The target was a hemerythrin-like domain-containing protein from Sorangium. Its site comprised two stretches of chain, each running from a helix into a loop.

Target sequence: MLDDRNDPLEKLAAAHRSLEENLNDLARAARALGDARGRAAALEGLSGVVAYFERSMSRHQEDEERSLFPRLAVLEAIAPTLERLRQEHKAHQRAINALRAAIERDGGAEAAEVLPQLIDDLRAAYQRHVACEEQEVFPAARRFLQPSAMQGIMHEMETRRGRGGQGNPAKGISGRPHRPGGMRRGP

Starting design, a minibinder of 64 residues: MKTYEELVKEMDPELVEKAMKEFGLKTEEEARRFLAQIIFIIRMGVAKDFPEAARLLLNFYKNR

Backbone model:
């Protein structure tokens, strides 16, 4: 009964499905920029979709880089792939920053000229990235990681979201507020 | 704490020789890396001890 609910790879794959939907939304919004009469509304829609990448995808990449990849990094057959995927995460972040900047510059005039190509490139990059994770990394994880390691990954992912385990360890000793410093754990 | 590459370089030669014999590893470099992988995955909590770590690694390499 708990296997599906405690399967971190299924959670990560579900995040990839959400990413794919948001990439489609991004592409549709970019096409709407071509009509000057609807451009302001298209930019507002783009900004909303870009916020998904700035928030939810950042959390997803953190799950992979801090919980999944470290447990696999010693496997020399996939370690170069994991390092490439880490670098791709950085490139994705740079691309998202460029999208945000273009949306906000000069009332969006530059956005209509540059965003369609940036979005096409980003969409293609994400598609290759996800395919690599699901075809190479996740199968290796299923063969190598035992249930206890999978539970550890899941626990860490839940902790980042403010869930899982005992949320209030021994705070009665000092009386000081004790929250993880500087981290937001929301959806 | 030693990095994975430092563990590889500094592996006890006697352990390397034993691992080559025990696990049928063809080179000293292969054995050093195998032993370093064992240490590392125990540290990461992927395996609890040497026998489990060795079994997981051998199974993974065999069934790629």
């Amino acid at each position: 009964m708990l296997d599906d609910r405690n399967d971190p790879l299924e959670k990560l794959a579900a995040a990839h499905r959400s990413l794919e939907e948001n990439l489609n939304d991004l592409a549709r919004a970019a096409r709407a920029l071509g009509d000057a009469r609807g451009r302001a509304a298209a930019l507002e829609g783009l900004s909303g979709v870009v916020a998904y990448f700035e928030r939810s995808m950042s959390r997803h990449q953190e799950d992979e880089e801090r919980s999944l990849f470290p447990r696999l990094a010693v496997l020399e057959a996939i370690a170069p792939t994991l390092e490439r995927l880490r670098q791709e995460h950085k490139a994705h972040q740079r691309a998202i920053n460029a999208l945000r900047a273009a949306i906000e510059r000069d009332g969006g005039a530059e956005a209509a000229e540059v965003l369609p190509q940036l979005i096409d490139d980003l969409r293609a990059a994400y598609q290759r990235h996800v395919a690599c994770e699901e075809q190479e990394v996740f199968p290796a994880a299923r063969r190598f990681l035992q249930p206890s390691a999978m539970q550890g990954i899941m626990h860490e992912m839940e902790t980042r979201r403010g869930r899982g385990g005992q949320g209030n360890p021994a705070k009665g000793i000092s009386g000081r507020p004790h929250r993880p410093g500087g981290m937001r754990r929301g959806p | 704490m030693k990095t994975y590459e430092e563990l590889v370089k500094e592996m006890d030669p006697e352990l390397v020789e034993k691992a080559m014999k025990e696990f049928g590893l063809k080179t000293e470099e292969e054995a050093r890396r195998f032993l370093a992988q064992i240490i590392f995955i125990i540290r990461m909590g992927v395996a609890k001890d040497f026998p489990e770590a060795a079994r997981l690694l051998l199974n993974f390499y065999k069934n790629r």

One stretch of the target presented nonpolar Pro70, Val74 and Leu75 beside charged Arg71 and Glu76; the other centred on Phe144. The binder met them mainly with its third and fourth helices. Each variant carried one binder mutation, made on the running best, which was initially the starting design. Nothing was measured experimentally: all structures and binding effects were computed predictions.

## Variant 1: position 44

Serine went in place of Met44, a third-helix residue that rested on the target's Pro70. With this mutation introduced, predicted affinity held about steady, and the starting design was retained. Ser44 only grazed target Val74, while the binder's Gln37 shifted from Val74 to hydrogen-bond with the backbone of target Glu76. That bond may have offset the lost packing.

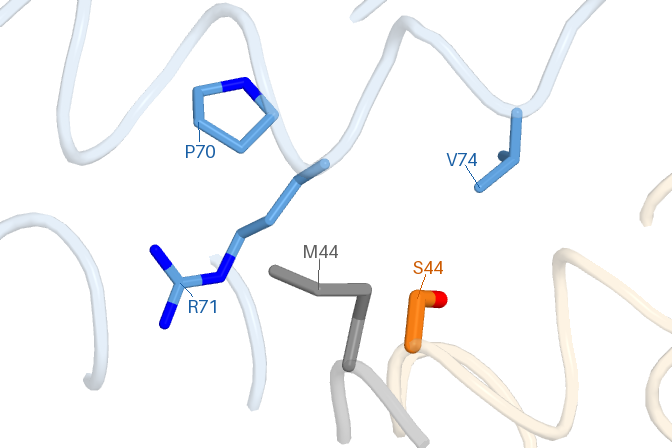
Serine (orange) in place of Met44 (gray), with target Pro70, Arg71 and Val74 in blue. Dashes in these pictures mark polar contacts in a single prediction; the text counts only contacts that most of the models share.

## Variant 2: position 60

Valine went in place of Phe60, whose ring reached from the fourth helix to target Leu75, Ala140, Arg143 and Phe144. This variant was expected to bind far more weakly than the running best. It could not be placed reliably on the target, perhaps because a short, branched side chain cannot span both stretches of the site.

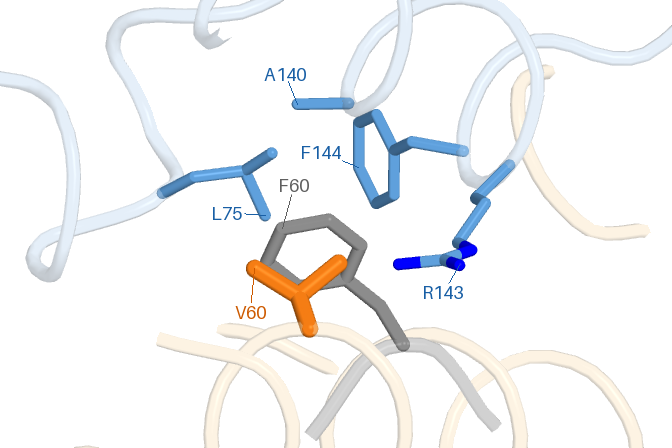
Valine in place of Phe60, with target Leu75, Ala140, Arg143 and Phe144.

## Variant 3: position 60

Methionine in place of Phe60 altered the same contact with target Leu75, Ala140, Arg143 and Phe144. The model indicated a greatly weakened interface. No dependable bound arrangement emerged. Since methionine is long and nonpolar, the result suggested that the broad, rigid ring mattered beyond its hydrophobicity.

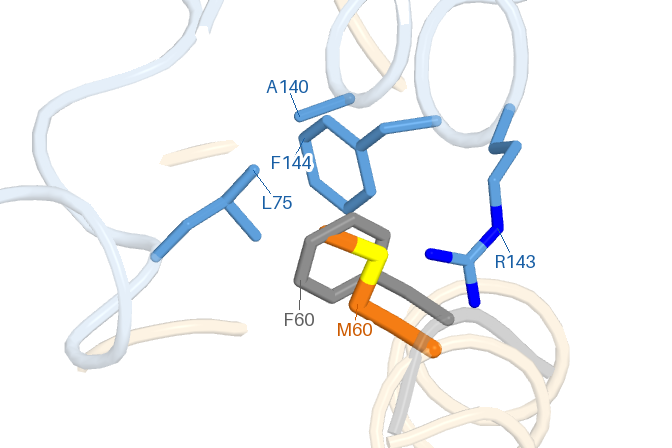
Methionine in place of Phe60, beside target Leu75, Ala140, Arg143 and Phe144.

## Variant 4: position 56

Serine went in place of Leu56, which lay in the fourth helix against target Phe144 and Gln146. Against the running best, the variant lost on predicted binding. Its position on the target was uncertain, but a small polar side chain would probably cover less of the Phe144 ring than leucine did.

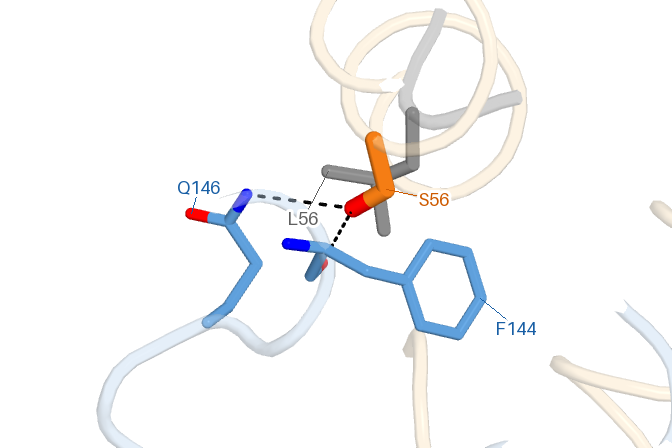
Serine in place of Leu56, with target Phe144 and Gln146.

## Variant 5: position 41

Tryptophan went in place of Ile41, a third-helix residue touching both Val74 and Phe144 of the target. In the predictions it came out far behind the running best. The complex was too uncertain for its contacts to be read; the bulky indole may have lacked room between those two residues.

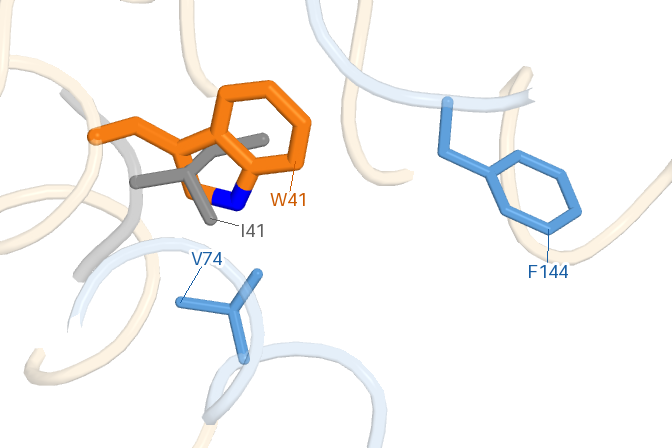
Tryptophan in place of Ile41, with target Val74 and Phe144.

## Variant 6: position 56

Tryptophan in place of Leu56 changed the side chain that met target Phe144 and Gln146. Computed binding afterwards was far worse than that of the running best, and the binder found no convincing placement. Extra nonpolar surface was presumably of little use in a space shaped for leucine.

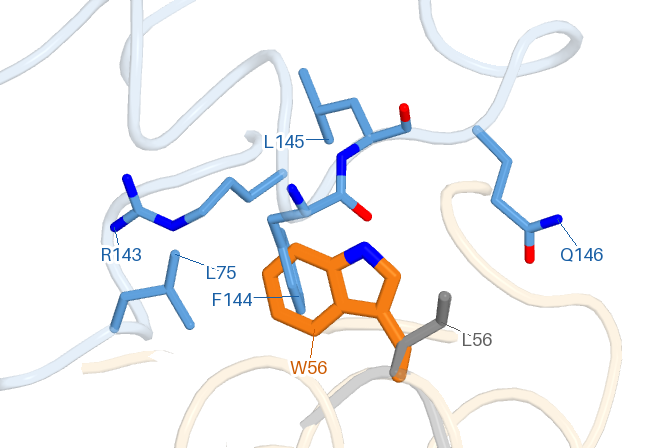
Tryptophan in place of Leu56, overlaid on the earlier design's pose, with target Leu75 and Arg143 through Gln146.

## Variant 7: position 40

Serine went in place of Phe40, which leaned from the third helix onto target Val74. With this mutation introduced, predicted affinity rose sharply, and the variant became the running best.

Ser40 still touched Val74. Elsewhere in the binder, Met44 gained contact with that valine, Tyr4 and Gln37 left it, and Leu57 eased away from target Phe144. Gln37 now lay against target Glu76 and hydrogen-bonded to its backbone. Removing the ring may have let the helix settle better against the target loop. The new bond alone seemed an insufficient explanation, since it had also appeared in variant 1.

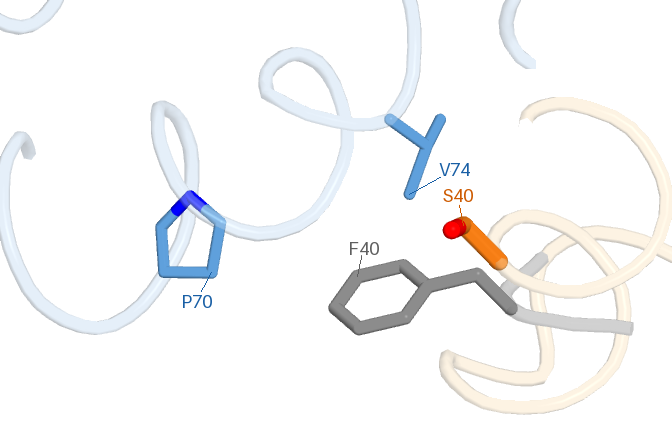
Serine in place of Phe40, with target Pro70 and Val74.

## Variant 8: position 57

On the Ser40 design, glutamine went in place of Leu57, a fourth-helix residue that only brushed target Leu75 and Phe144. The variant was expected to show much weaker binding than the running best, and it yielded no trustworthy complex. Such light contacts did not explain the loss; leucine may also have supported the binder's own hydrophobic packing.

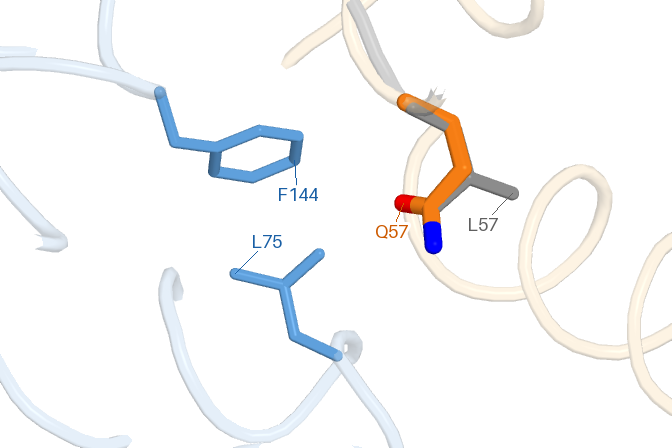
Glutamine in place of Leu57, overlaid on the earlier design's pose, with target Leu75 and Phe144.

## Variant 9: position 37

Asparagine went in place of Gln37, the third-helix residue bonded to the backbone of target Glu76. According to the model, this weakened the interface severely. Asn37 bonded to the backbone of target Val74 instead. Despite new contacts from the fourth helix, the binder's Tyr4 lost its hold on Glu76 and Arg33 lost its packing there. An amide one carbon shorter apparently shifted the binder's grip on the loop.

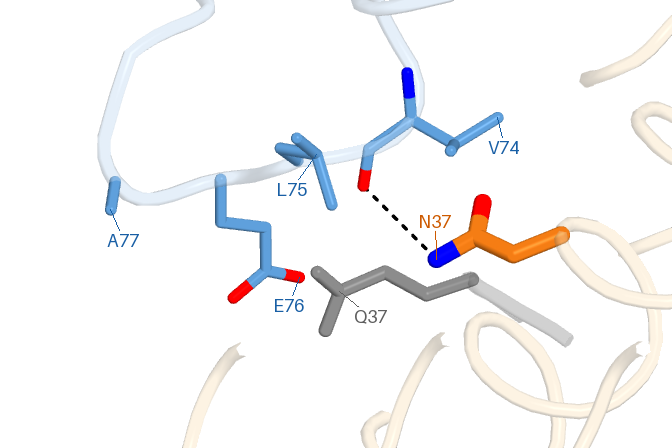
Asparagine in place of Gln37, with target Val74, Leu75, Glu76 and Ala77.

## Variant 10: position 41

Threonine went in place of Ile41, which still touched target Val74 and Phe144. Against the running best it won on predicted binding, and it was carried forward alongside Ser40.

Thr41 kept the Phe144 contact and gave up Val74. The binder's Leu57 returned to target Phe144, and its Tyr61 gained a hydrogen bond to the backbone of target Glu76. Threonine is branched like isoleucine but smaller, which may have allowed the fourth helix to seat more closely.

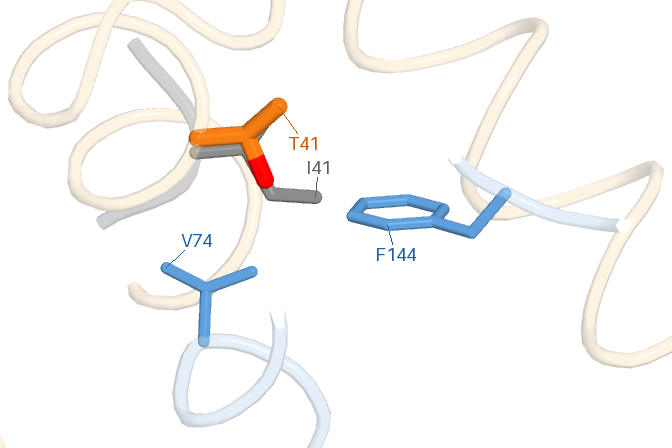
Threonine in place of Ile41, with target Val74 and Phe144.

## Variant 11: position 33

Alanine went in place of Arg33, which formed a salt bridge from the third helix to target Glu76. The variant was predicted to fall far behind the running best. Ala33 scarcely reached the glutamate, and the binder's Tyr4 also lost its hydrogen bond and packing there. Arginine probably both balanced the charge and held Glu76 where the tyrosine could meet it.

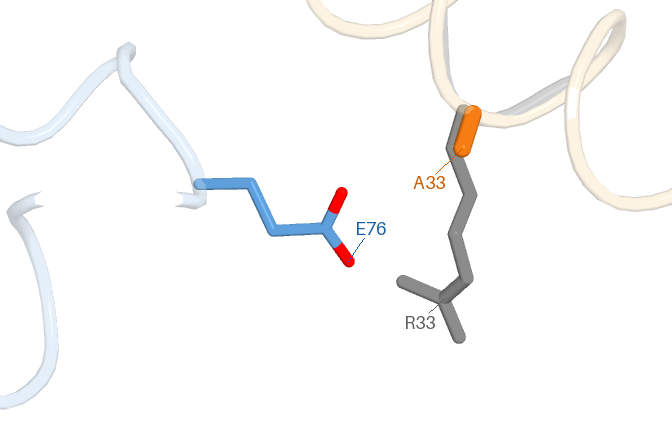
Alanine in place of Arg33, with target Glu76.

## Variant 12: position 37

Tyrosine went in place of Gln37, which lay along target Glu76 and bonded to its backbone. Modelled binding after the mutation was far worse than that of the running best. No reliable placement resulted. Although tyrosine can hydrogen-bond, its rigid ring probably could not put a polar group where the amide had been.

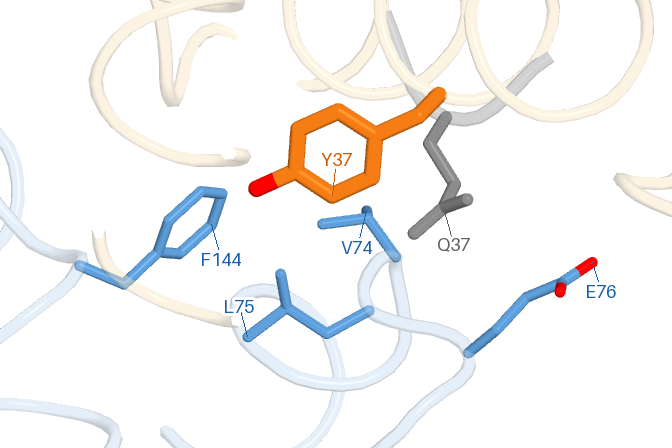
Tyrosine in place of Gln37, overlaid on the earlier design's pose, with target Val74, Leu75, Glu76 and Phe144.

## Variant 13: position 37

Methionine in place of Gln37 exchanged the amide bonded to target Glu76 for a thioether. With it introduced, computed affinity fell steeply, leaving the bound geometry unresolved. Methionine has roughly glutamine's reach but is a poor hydrogen-bonding partner, suggesting that this position needed both the length and the amide.

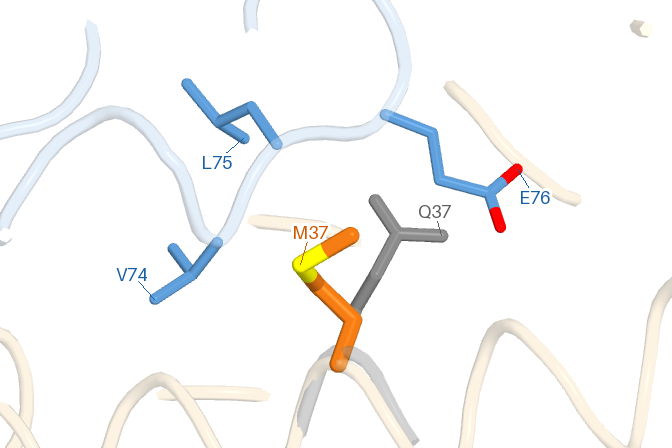
Methionine in place of Gln37, overlaid on the earlier design's pose, with target Val74, Leu75 and Glu76.

## Variant 14: position 57

Valine went in place of Leu57, which by now rested on target Phe144. The variant was expected to bind about as well as the running best, and leucine was retained. Val57 preserved the Phe144 contact. Taken with the glutamine result, this suggested that nonpolar character mattered more here than exact size.

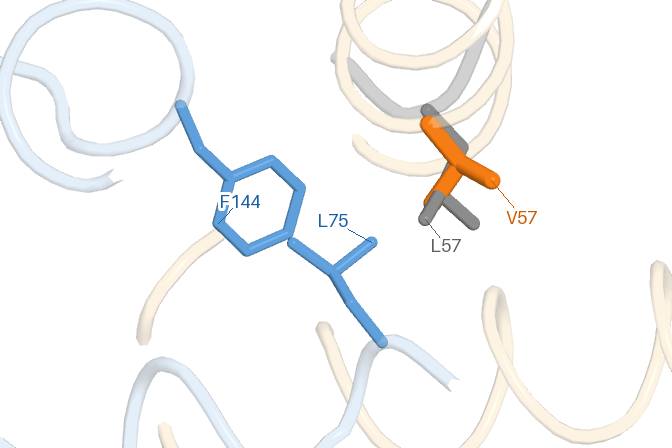
Valine in place of Leu57, with target Leu75 and Phe144.

## Variant 15: position 56

Phenylalanine went in place of Leu56, still in contact with target Phe144 and Gln146. The model pointed to a much weaker interface and offered no well-defined complex. As with tryptophan, an aromatic ring probably fitted poorly where the smaller, branched leucine had sat.

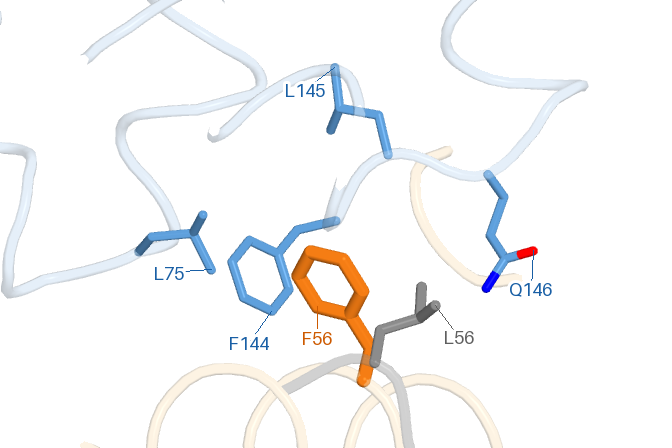
Phenylalanine in place of Leu56, with target Leu75, Phe144, Leu145 and Gln146.

## Variant 16: position 61

Lysine went in place of Tyr61, a fourth-helix residue that lay against target Ala77 and hydrogen-bonded to the backbone of target Glu76 and Ala77. Against the running best, it lost heavily on predicted binding. Lys61 made no lasting target contact, and the binder's Gln37 moved its backbone bond from target Glu76 to Val74. A flexible, charged chain apparently could not replace a hydroxyl held on a rigid ring.

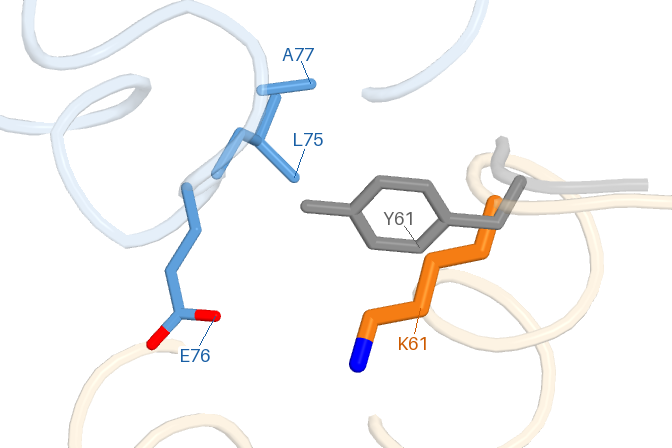
Lysine in place of Tyr61, with target Leu75, Glu76 and Ala77.

## Variant 17: position 61

Phenylalanine went in place of Tyr61, the partner of the target backbone at Glu76 and Ala77. It came out far behind the running best in the predictions, with no secure position on the target. Because the two side chains differ only by a hydroxyl, that group's hydrogen bonds were the likely missing ingredient.

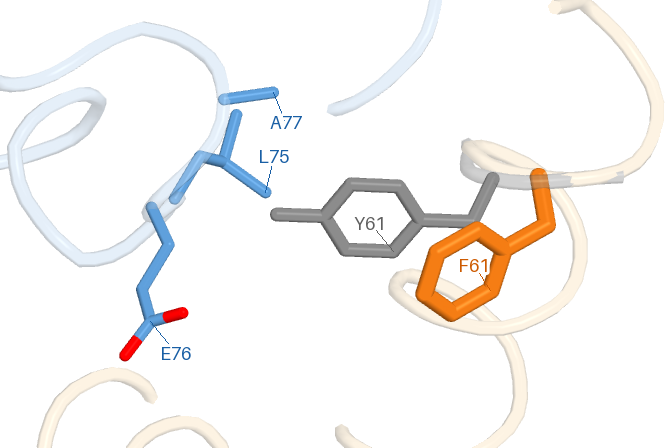
Phenylalanine in place of Tyr61, overlaid on the earlier design's pose, with target Leu75, Glu76 and Ala77.

## Variant 18: position 52

Methionine went in place of Glu52, a fourth-helix residue in marginal contact with target Gln146. Predicted binding afterwards was about on par with that of the running best, so the mutation was not kept. Met52 did settle against Gln146, but covering a polar residue at the edge of the site probably offered little.

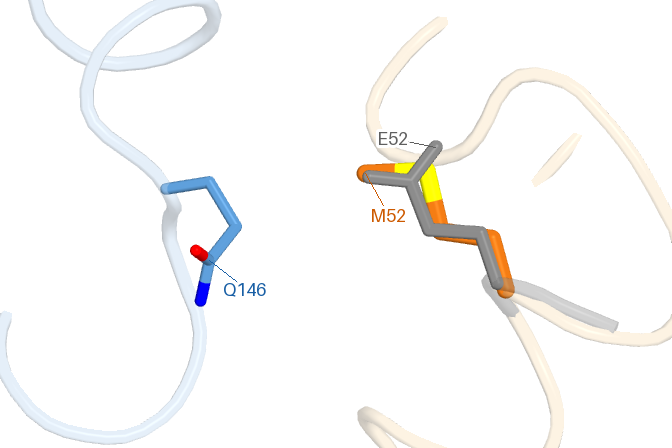
Methionine in place of Glu52, with target Gln146.

## The final design

The overall best was variant 10, with serine in place of Phe40 and threonine in place of Ile41. It was predicted to bind far better than the starting design, and its interface was modelled with confidence.

Final sequence: MKTYEELVKEMDPELVEKAMKEFGLKTEEEARRFLAQIISTIRMGVAKDFPEAARLLLNFYKNR

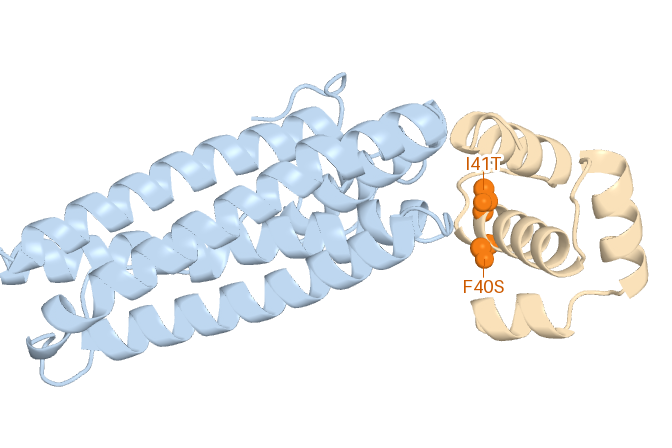
The final complex, with the target in pale blue, the binder in pale orange and the mutated side chains, Ser40 and Thr41, as orange spheres.

## What the target asked of a binder

Around target Phe144, the predictions favored closely fitted nonpolar side chains. The binder's Phe60 bridged both stretches of the site, and neither valine nor methionine could stand in for its ring. Position 56 suited leucine over serine or aromatics, while position 57 accepted leucine or valine but not glutamine. The binder's Val46 also touched target Arg71, Phe144 and Leu145, though it was never varied.

At the target loop around Glu76, the predictions favored precisely placed polar groups on the binder: arginine at 33 for the salt bridge, and a glutamine amide at 37 and tyrosine hydroxyl at 61 for bonds to the backbone. The binder's Tyr4, also unvaried, added another hydrogen bond.

Near target Val74, smaller side chains were favored, namely serine at binder position 40 and threonine at 41, while the single mutations tried at 44 and 52 made little difference. The changes to avoid, on these predictions, were adding bulk at 41 or 56, removing the ring at 60, and disturbing the polar contacts with the Glu76 loop.